# A helical minibinder against the ATP synthase epsilon chain

Target, the ATP synthase epsilon chain from Desulfurobacterium: MAVKKGLHTVDLKIASLTGKHFGGKAKEVYVDMDDSMIGVLPAHQPEFYKFNAASVSFINENGEEEKYYVYDGFLEIEQDQVLVAVKDIYKPGEITVDEVKEEIKSMEKEIESLPEEEVDKKRKLEEELEKKKVLLQKLMFS

Starting minibinder, 63 residues: MEEEEREEIEELWDIALDAYARVQERIKAAAEGEEIAERDREALETVKELLRELIEILLRLSQ

Predicted starting complex, target first:
């Protein structure tokens, strides 16, 4: 068996609503999502995952490690194609733990200020808050 | 892209992701007959096609 430094390559594409993106050959792709981490291997069974936030790490064509944090989207794996489609994407350092903490505090205040009868608005805001909390966790621990 | 178009895309995005997750959960939980499983499979493919169309829009925005 011929084993080299890298395994099979996949076509990785990360696309966002803000226009930031990545596309290229990648090795050792790992996607660390809400409650699970997926290592993408060649001939991976077709899969689809919805996530609130994730980190995506891989080895690029130059043999360098790259990492992105992604917010609110999905992962689709089909054969040698890996698609991460999200509302937003950050390189390390583009968004800070403190910035996300402040966003969370602001959203919590907004939820507290809503009248009790605004059940649907509260539910939607709590869902958005959960997404920010997962993003915070990934920035801190992933 | 105009702000209204982006807001519509984001709304469709949220709806499509929720729909996919619900159908996927039903498929995993279903122990019912073939008719129900086939409808869920067709629904899942329909939502996948919607998500692919949204992906095309997102990729255009990413350029």
């Amino acid at each position: 068996m011929a084993v080299k430094k890298g395994l099979h390559t996949v076509d990785l594409k990360i696309a966002s609503l803000t226009g930031k993106h990545f596309g290229g050959k990648a090795k050792e792709v790992y996607v660390d999502m809400d409650d699970s981490m997926i290592g993408v291997l060649p001939a991976h069974q077709p899969e689809f995952y919805k996530f609130n936030a994730a980190s995506v790490s891989f080895i690029n064509e130059n043999g360098e490690e790259e990492k992105y944090y992604v917010y609110d989207g999905f992962l689709e794996i089909e054969q040698d194609q890996v698609l991460v489609a999200v509302k937003d994407i950050y390189k390390p350092g583009e968004i800070t733990v403190d910035e996300v903490k402040e966003e969370i505090k602001s959203m919590e205040k907004e939820i507290e200020s809503l009248p009790e009868e605004e059940v649907d608005k509260k539910r939607k805001l709590e869902e958005e808050l959960e997404k920010k909390k997962v993003l915070l966790q990934k920035l801190m621990f992933s | 892209m105009e702000e209204e178009e982006r807001e519509e895309i984001e709304e469709l995005w949220d709806i499509a992701l929720d729909a996919y997750a619900r159908v996927q959960e039903r498929i995993k939980a279903a122990a019912e007959g073939e008719e129900i499983a086939e409808r869920d499979r067709e629904a899942l493919e329909t939502v996948k096609e919607l998500l692919r169309e949204l992906i095309e829009i997102l990729l255009r925005l990413s350029q």

The site is a surface of β-strands edged by loops, and the binder lays two helices across it. On the first helix, Arg6 and Glu10 meet the loop carrying target Leu17, Trp13 covers the area around target Phe74 and Ala85, and Tyr20 rests on target Phe48. On the second, Leu51, Ile55, Leu58 and Leu59 form a hydrophobic stripe, while Arg52 makes a salt bridge with target Glu76.

Every structure and every change in binding described here is computed, and none is confirmed by measurement. Each trial is compared with the template, meaning the best design so far, and all mutations are in the binder.

## Around the target's Leu17 loop

Trial 1. Suppose the budget covers only variants predicted to bind better. Does p.Glu10Leu with p.Gln24Phe qualify?

Prediction: It doesn't; modelled binding goes down. In the template, binder Glu10 lies against target Leu17, and binder Gln24 hydrogen-bonds to the backbone of target Phe48. A phenylalanine side chain cannot make that bond, which may contribute, but the variant has no reliable placement to inspect.

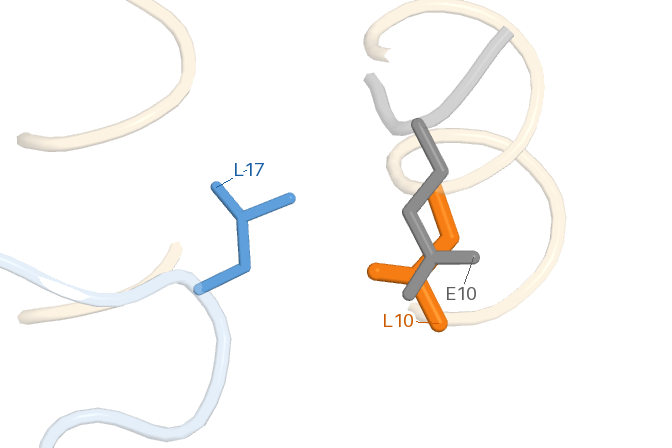
The p.Glu10Leu mutation beside target Leu17, with the old side chain gray, the new one orange and the target blue. The close-ups each come from a single predicted structure, whose polar contacts are dashed; the text follows the consensus of the predictions, so the two can differ.

Trial 2. Up, down or flat: how do p.Glu10Met, p.Lys48Tyr and p.Leu58Arg together affect predicted binding?

Prediction: Down. Binder Lys48 only grazes target Glu76, whereas binder Glu10 and Leu58 both rest on target Leu17. A charged arginine plausibly suits that hydrophobic partner poorly, though the new contacts are uncertain and any of the mutations could be responsible.

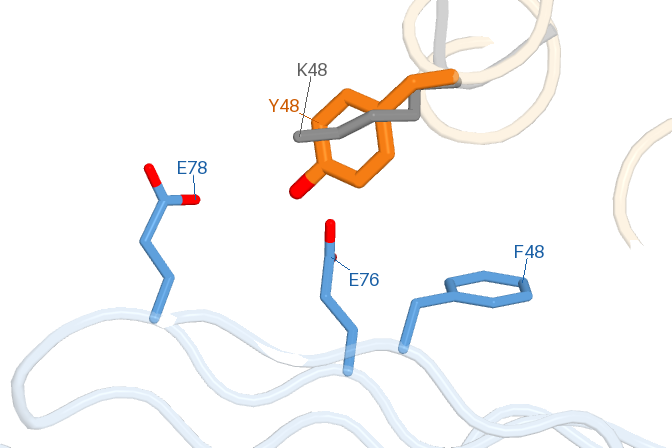
The p.Lys48Tyr mutation, with the variant laid onto the template's pose, near target Phe48, Glu76 and Glu78.

Trial 3. Would p.Glu10Thr with p.Leu58Ile be a gain or a loss for modelled binding?

Prediction: A gain, and this variant becomes the template. Binder Ile58 keeps the contact with target Leu17, while the shorter Thr10 just brushes target Leu17 and Lys87. Removing a charge beside a hydrophobic residue may help, but the contacts offer no clear explanation.

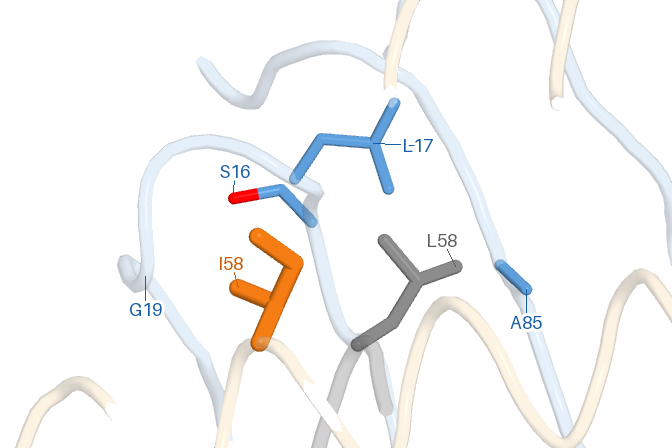
The p.Leu58Ile mutation among target Ser16, Leu17, Gly19 and Ala85.

Trial 4. Is p.Glu5Thr with p.Trp13Leu expected to enhance or reduce affinity?

Prediction: Expected to reduce it greatly. Binder Glu5 has no lasting contact, but Trp13 spreads over target Leu17, Phe74, Ala85, Val86 and Lys87 and hydrogen-bonds to the backbone of target Asp72. Leucine offers less surface and no side-chain donor, and threonine at position 5 may weaken the helix. Either could matter in this template; the variant cannot be placed with confidence.

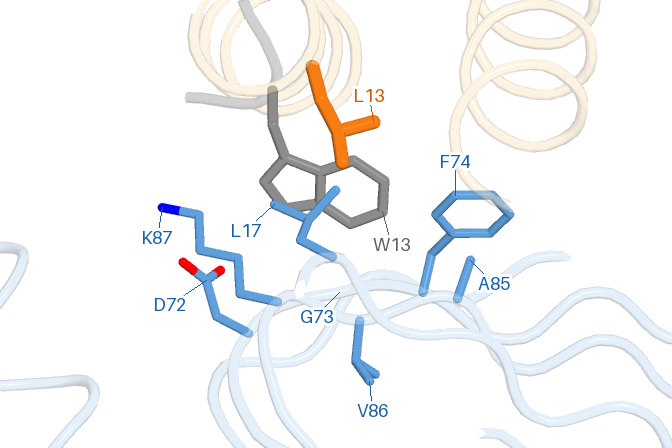
The p.Trp13Leu mutation facing target Leu17, Asp72, Phe74, Ala85 and Lys87.

## The strands beneath the second helix

Trial 5. Would p.Leu50Thr, p.Ile55Gly and p.Ile58Met together be a step backward for this binder?

Prediction: No, a step forward in computed binding, and all three enter the template. Binder Ile55 covers target Ala15, Ser16 and Ala85, and glycine gives up most of that contact. The long, flexible Met58 reaches those same residues while still touching target Leu17, so it seems to take over the vacated surface. Binder position 50 stays off the interface. Elsewhere, binder Leu59 gains contact with target Lys13, and binder Asp14 no longer sits near the like charge of target Glu128.

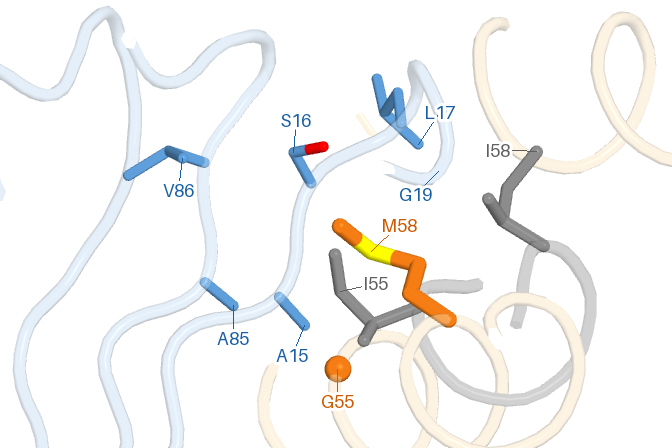
The p.Ile58Met and p.Ile55Gly mutations over target Ala15, Ser16, Leu17 and Ala85.

Trial 6. Only predicted improvements earn a place in the budget. Does p.Tyr20Ile with p.Leu51Ile qualify?

Prediction: It doesn't; computed binding falls steeply, and no dependable pose emerges. In the template, binder Tyr20 lies on target Phe48 and Lys50, and binder Leu51 on target Phe48 and Phe74. Isoleucine is hydrophobic too, but it branches close to the backbone and may fit these aromatic rings less well.

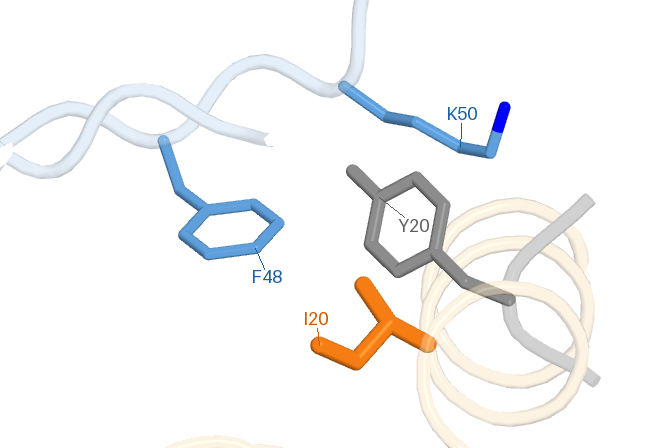
The p.Tyr20Ile mutation next to target Phe48 and Lys50.

Trial 7. Up, down or flat: where do p.Glu56Leu and p.Leu59Phe take modelled binding?

Prediction: Up, by a large margin, giving a new template. Binder Glu56 has no stable partner, whereas Leu56 settles on target Leu83. Binder Phe59 keeps leucine's contacts with target Lys13 and Ala15 and extends to target His21, Phe22 and Gly23. Together they probably bury more hydrophobic surface, enough to outweigh losing the salt bridge between binder Asp14 and target Lys87. That aspartate also escapes the like charge of target Asp72.

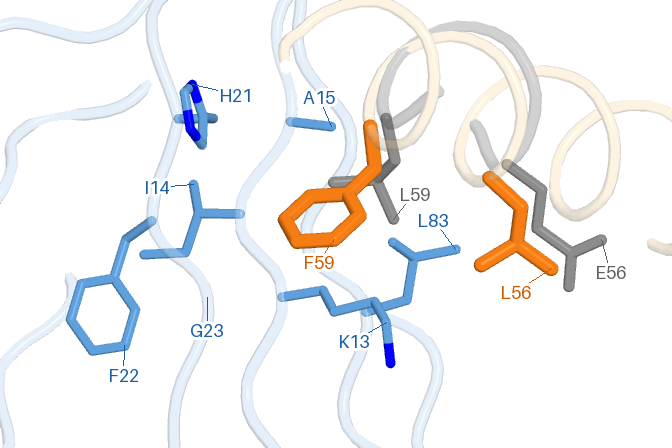
The p.Leu59Phe and p.Glu56Leu mutations with target Lys13, Ala15, His21, Phe22, Gly23 and Leu83.

Trial 8. Would p.Arg6Met, p.Asp14Glu and p.Phe59Pro add up to a gain or a loss?

Prediction: A large loss in computed binding. Methionine cannot reproduce the hydrogen bonds from binder Arg6 to the backbone of target Leu17 and Thr18. Proline removes the ring at binder position 59 and tends to disrupt helices. Both look likelier causes than the change at binder Asp14, which hardly touches target Lys87, but the variant's pose is unresolved.

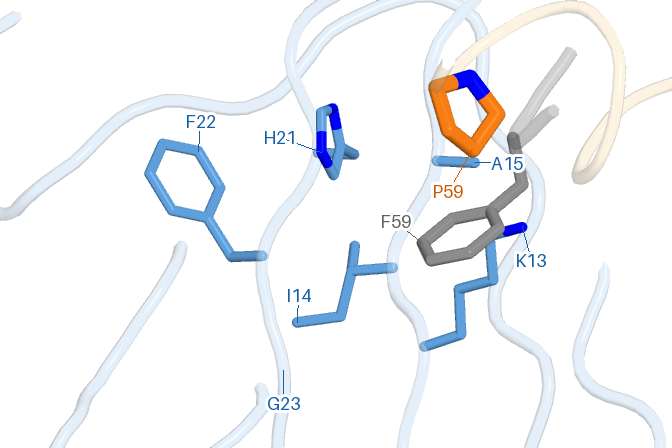
The p.Phe59Pro mutation opposite target Lys13, Ala15, His21, Phe22 and Gly23.

Trial 9. Should we expect p.Lys48Val with p.Phe59Gln to enhance or reduce affinity?

Prediction: Expected to reduce it sharply. Valine is shorter than binder Lys48, which now leans on target Phe48, and glutamine puts a polar amide where binder Phe59 covers the strands. Lost packing is a reasonable guess at both places, with no trustworthy complex to check it against.

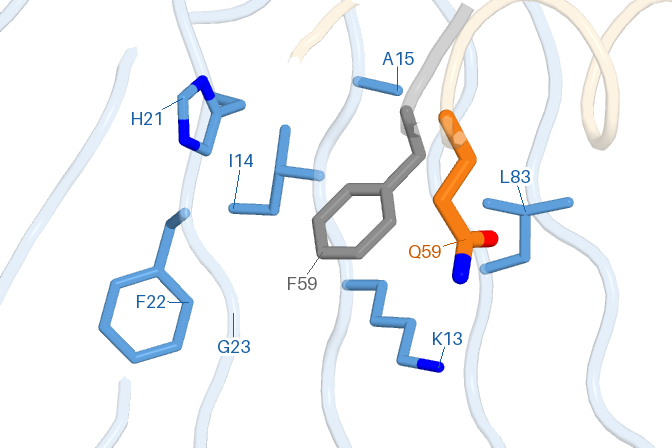
The p.Phe59Gln mutation near target Lys13, Ala15, His21 and Leu83.

Trial 10. Would p.Arg6Asn with p.Leu51Gly set this binder back?

Prediction: Yes, modelled binding worsens greatly. Binder Asn6 loses arginine's hydrogen bonds to the loop and only skims target Leu17. Binder Gly51 leaves target Phe48 and scarcely reaches target Phe74. Shortening both side chains appears to loosen both helices' hold at once.

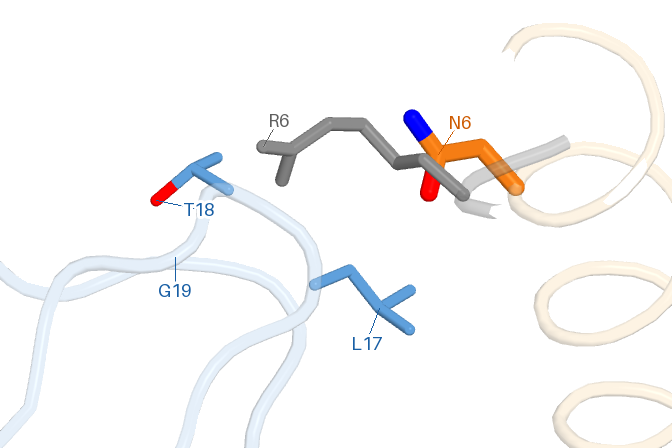
The p.Arg6Asn mutation beside target Leu17, Thr18 and Gly19.

Trial 11. With funds only for predicted gains, does the combination of p.Arg6Val, p.Asp14Glu and p.Phe59Leu qualify?

Prediction: It doesn't; expected binding goes down. Binder Val6 loses the hydrogen bonds to the loop, binder Leu59 falls short of target Phe22 and Gly23, and binder Leu56 comes off target Leu83. Binder Glu14 does form a salt bridge with target Lys87, but apparently that is too little compensation.

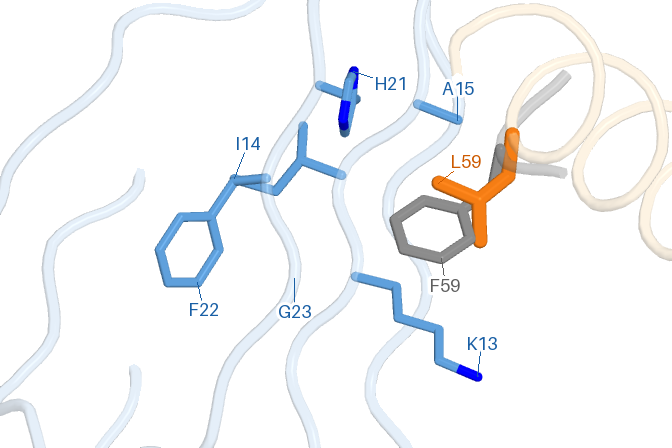
The p.Phe59Leu mutation against target Lys13, Ala15, His21, Phe22 and Gly23.

Trial 12. Up, down or flat: what happens to computed binding with p.Leu51His and p.Phe59Tyr?

Prediction: Far down. The contacts hardly explain it: binder His51 still meets target Phe48 and Phe74, and binder Tyr59 keeps the old partners except target Phe22. Both mutations add polar atoms to packed surfaces, so the cost may lie in stripping water from them.

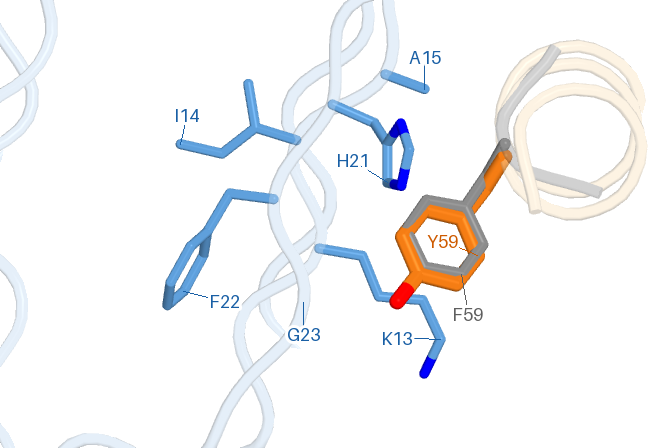
The p.Phe59Tyr mutation with target Lys13, Ala15, His21, Phe22 and Gly23.

## The first helix's face and the end of the second

Trial 13. Would p.Asp14Glu with p.Leu17Lys be a gain or a loss for predicted binding?

Prediction: Neither one, so the template stays. Binder Leu17 rests on target Lys50; the lysine replacing it forms a salt bridge with target Asp72 but also approaches the positive target Lys131. Attraction and repulsion may roughly cancel. Binder Glu14, like the aspartate, only grazes target Lys87.

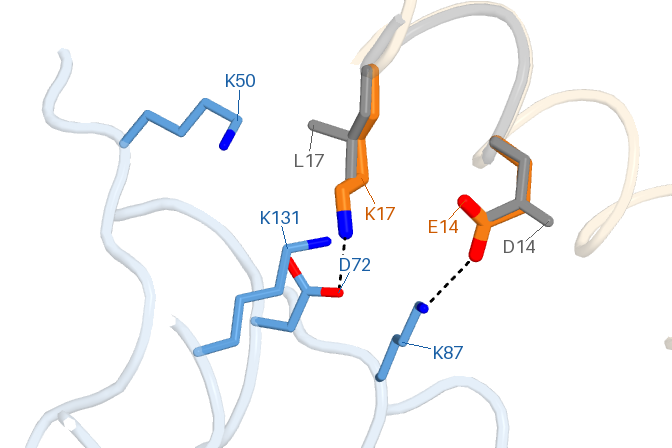
The p.Leu17Lys and p.Asp14Glu mutations among target Lys50, Asp72, Lys87 and Lys131.

Trial 14. Are p.Trp13Phe, p.Met58Leu and p.Phe59Leu together expected to enhance or reduce affinity?

Prediction: Expected to do neither, and the template is unchanged. Binder Phe13 keeps tryptophan's partners and adds target Lys87. Binder Leu58 retains only target Leu17, while binder Leu59 trades target His21, Phe22 and Gly23 for target Leu83. Binder Asp14 regains its salt bridge with target Lys87, along with its closeness to target Asp72. Gains and losses seem to balance.

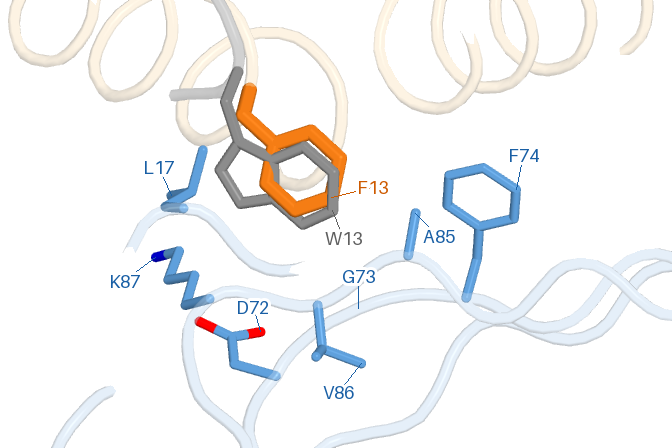
The p.Trp13Phe mutation over target Leu17, Gly73, Phe74, Ala85, Val86 and Lys87.

Trial 15. Would p.Met58Val with p.Phe59Leu be a step backward?

Prediction: Yes, a long one for modelled binding. Binder Val58 touches the same residues as methionine, but Leu59 keeps only target Lys13 and Ala15, and binder Leu56 loses target Leu83. Since trial 14 tolerates Leu59, its company probably matters. Here nothing replaces the contact with target Leu83, and valine is a poorer helix former than leucine or methionine.

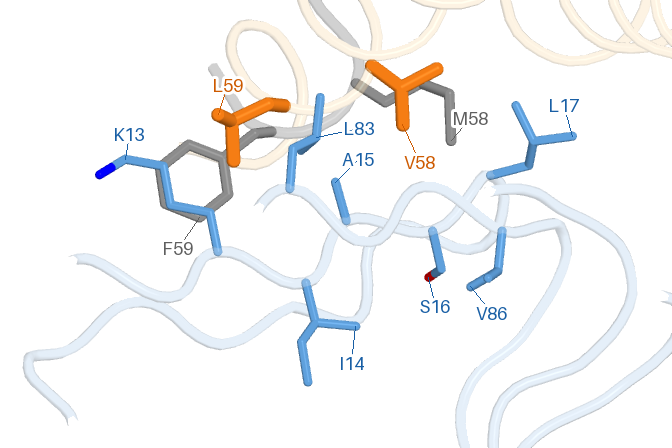
The p.Phe59Leu and p.Met58Val mutations near target Lys13, Ala15, Ser16, Leu17 and Leu83.

Trial 16. The budget again requires a predicted improvement. Does p.Trp13Leu with p.Ile36Ala qualify?

Prediction: It qualifies; computed binding goes up, and both mutations join the template. Binder Leu13 keeps only target Leu17, and binder position 36 has no steady contact before or after. Binder Asp14 pairs with target Lys87 while nearing target Asp72, binder Leu17 gains target Gly73, and binder Phe59 loses target His21. These shifts do not clearly explain the gain. The same p.Trp13Leu accompanies a large predicted loss in trial 4, so the template or the partner mutation presumably makes the difference.

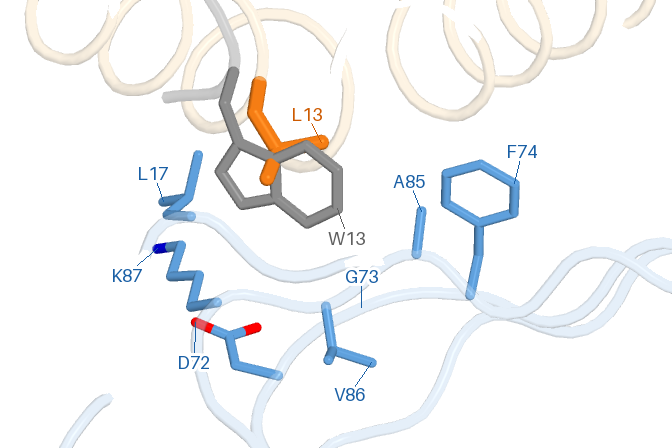
The p.Trp13Leu mutation beside target Leu17, Asp72, Gly73, Phe74 and Lys87.

Trial 17. Up, down or flat: how does p.Tyr20Phe with p.Ala30Gly affect expected binding?

Prediction: Flat, and neither is carried forward. Binder Phe20 lies on target Phe48 and Lys50 just as tyrosine does, suggesting that the hydroxyl is dispensable. Position 30, in the binder's loop, makes no lasting contact either way.

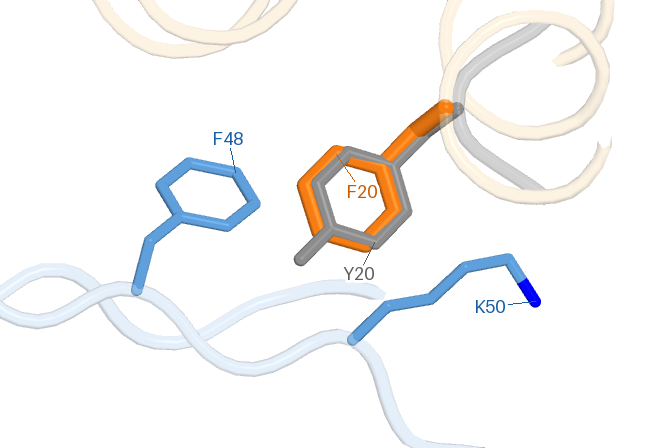
The p.Tyr20Phe mutation alongside target Phe48 and Lys50.

## The whole interface

The best design is the template from trial 16, predicted to bind far better than the start. It carries p.Glu10Thr, p.Trp13Leu, p.Ile36Ala, p.Leu50Thr, p.Ile55Gly, p.Glu56Leu, p.Leu58Met and p.Leu59Phe, and its modelled interface is confident.

Final sequence: MEEEEREEITELLDIALDAYARVQERIKAAAEGEEAAERDREALETVKETLRELGLIMFRLSQ

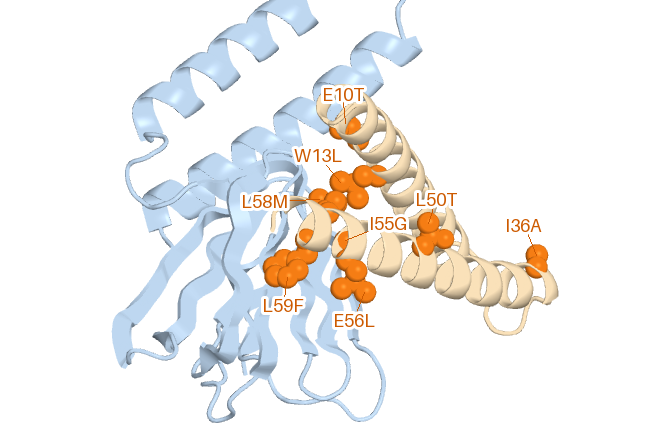
The final complex, with the target pale blue, the binder pale orange and the side chains that differ from the start as orange spheres.

So what does this target want? Every trial combines mutations, so preferences at single positions are inferences. The predictions favor broad hydrophobic cover from the second helix: Leu51 on target Phe48 and Phe74, Leu56 on target Leu83, a flexible Met58 paired with a small Gly55 near target Ala15, and Phe59 across target Lys13, Ala15 and Gly23. On the first helix they favor a long Arg6 and a small Thr10 by target Leu17, and an aromatic ring at position 20. Binder position 13 can hold tryptophan, phenylalanine or leucine, depending on context. Binder Asp14 and Arg52 supply salt bridges, though adding a salt bridge does not reliably improve predicted binding.

The predictions disfavor variants that replace binder Arg6, put isoleucine, glycine or histidine at position 51, arginine or valine at 58, or proline or a polar group at 59. Leucine at 59 is tolerated in one combination only, so phenylalanine remains the favored choice.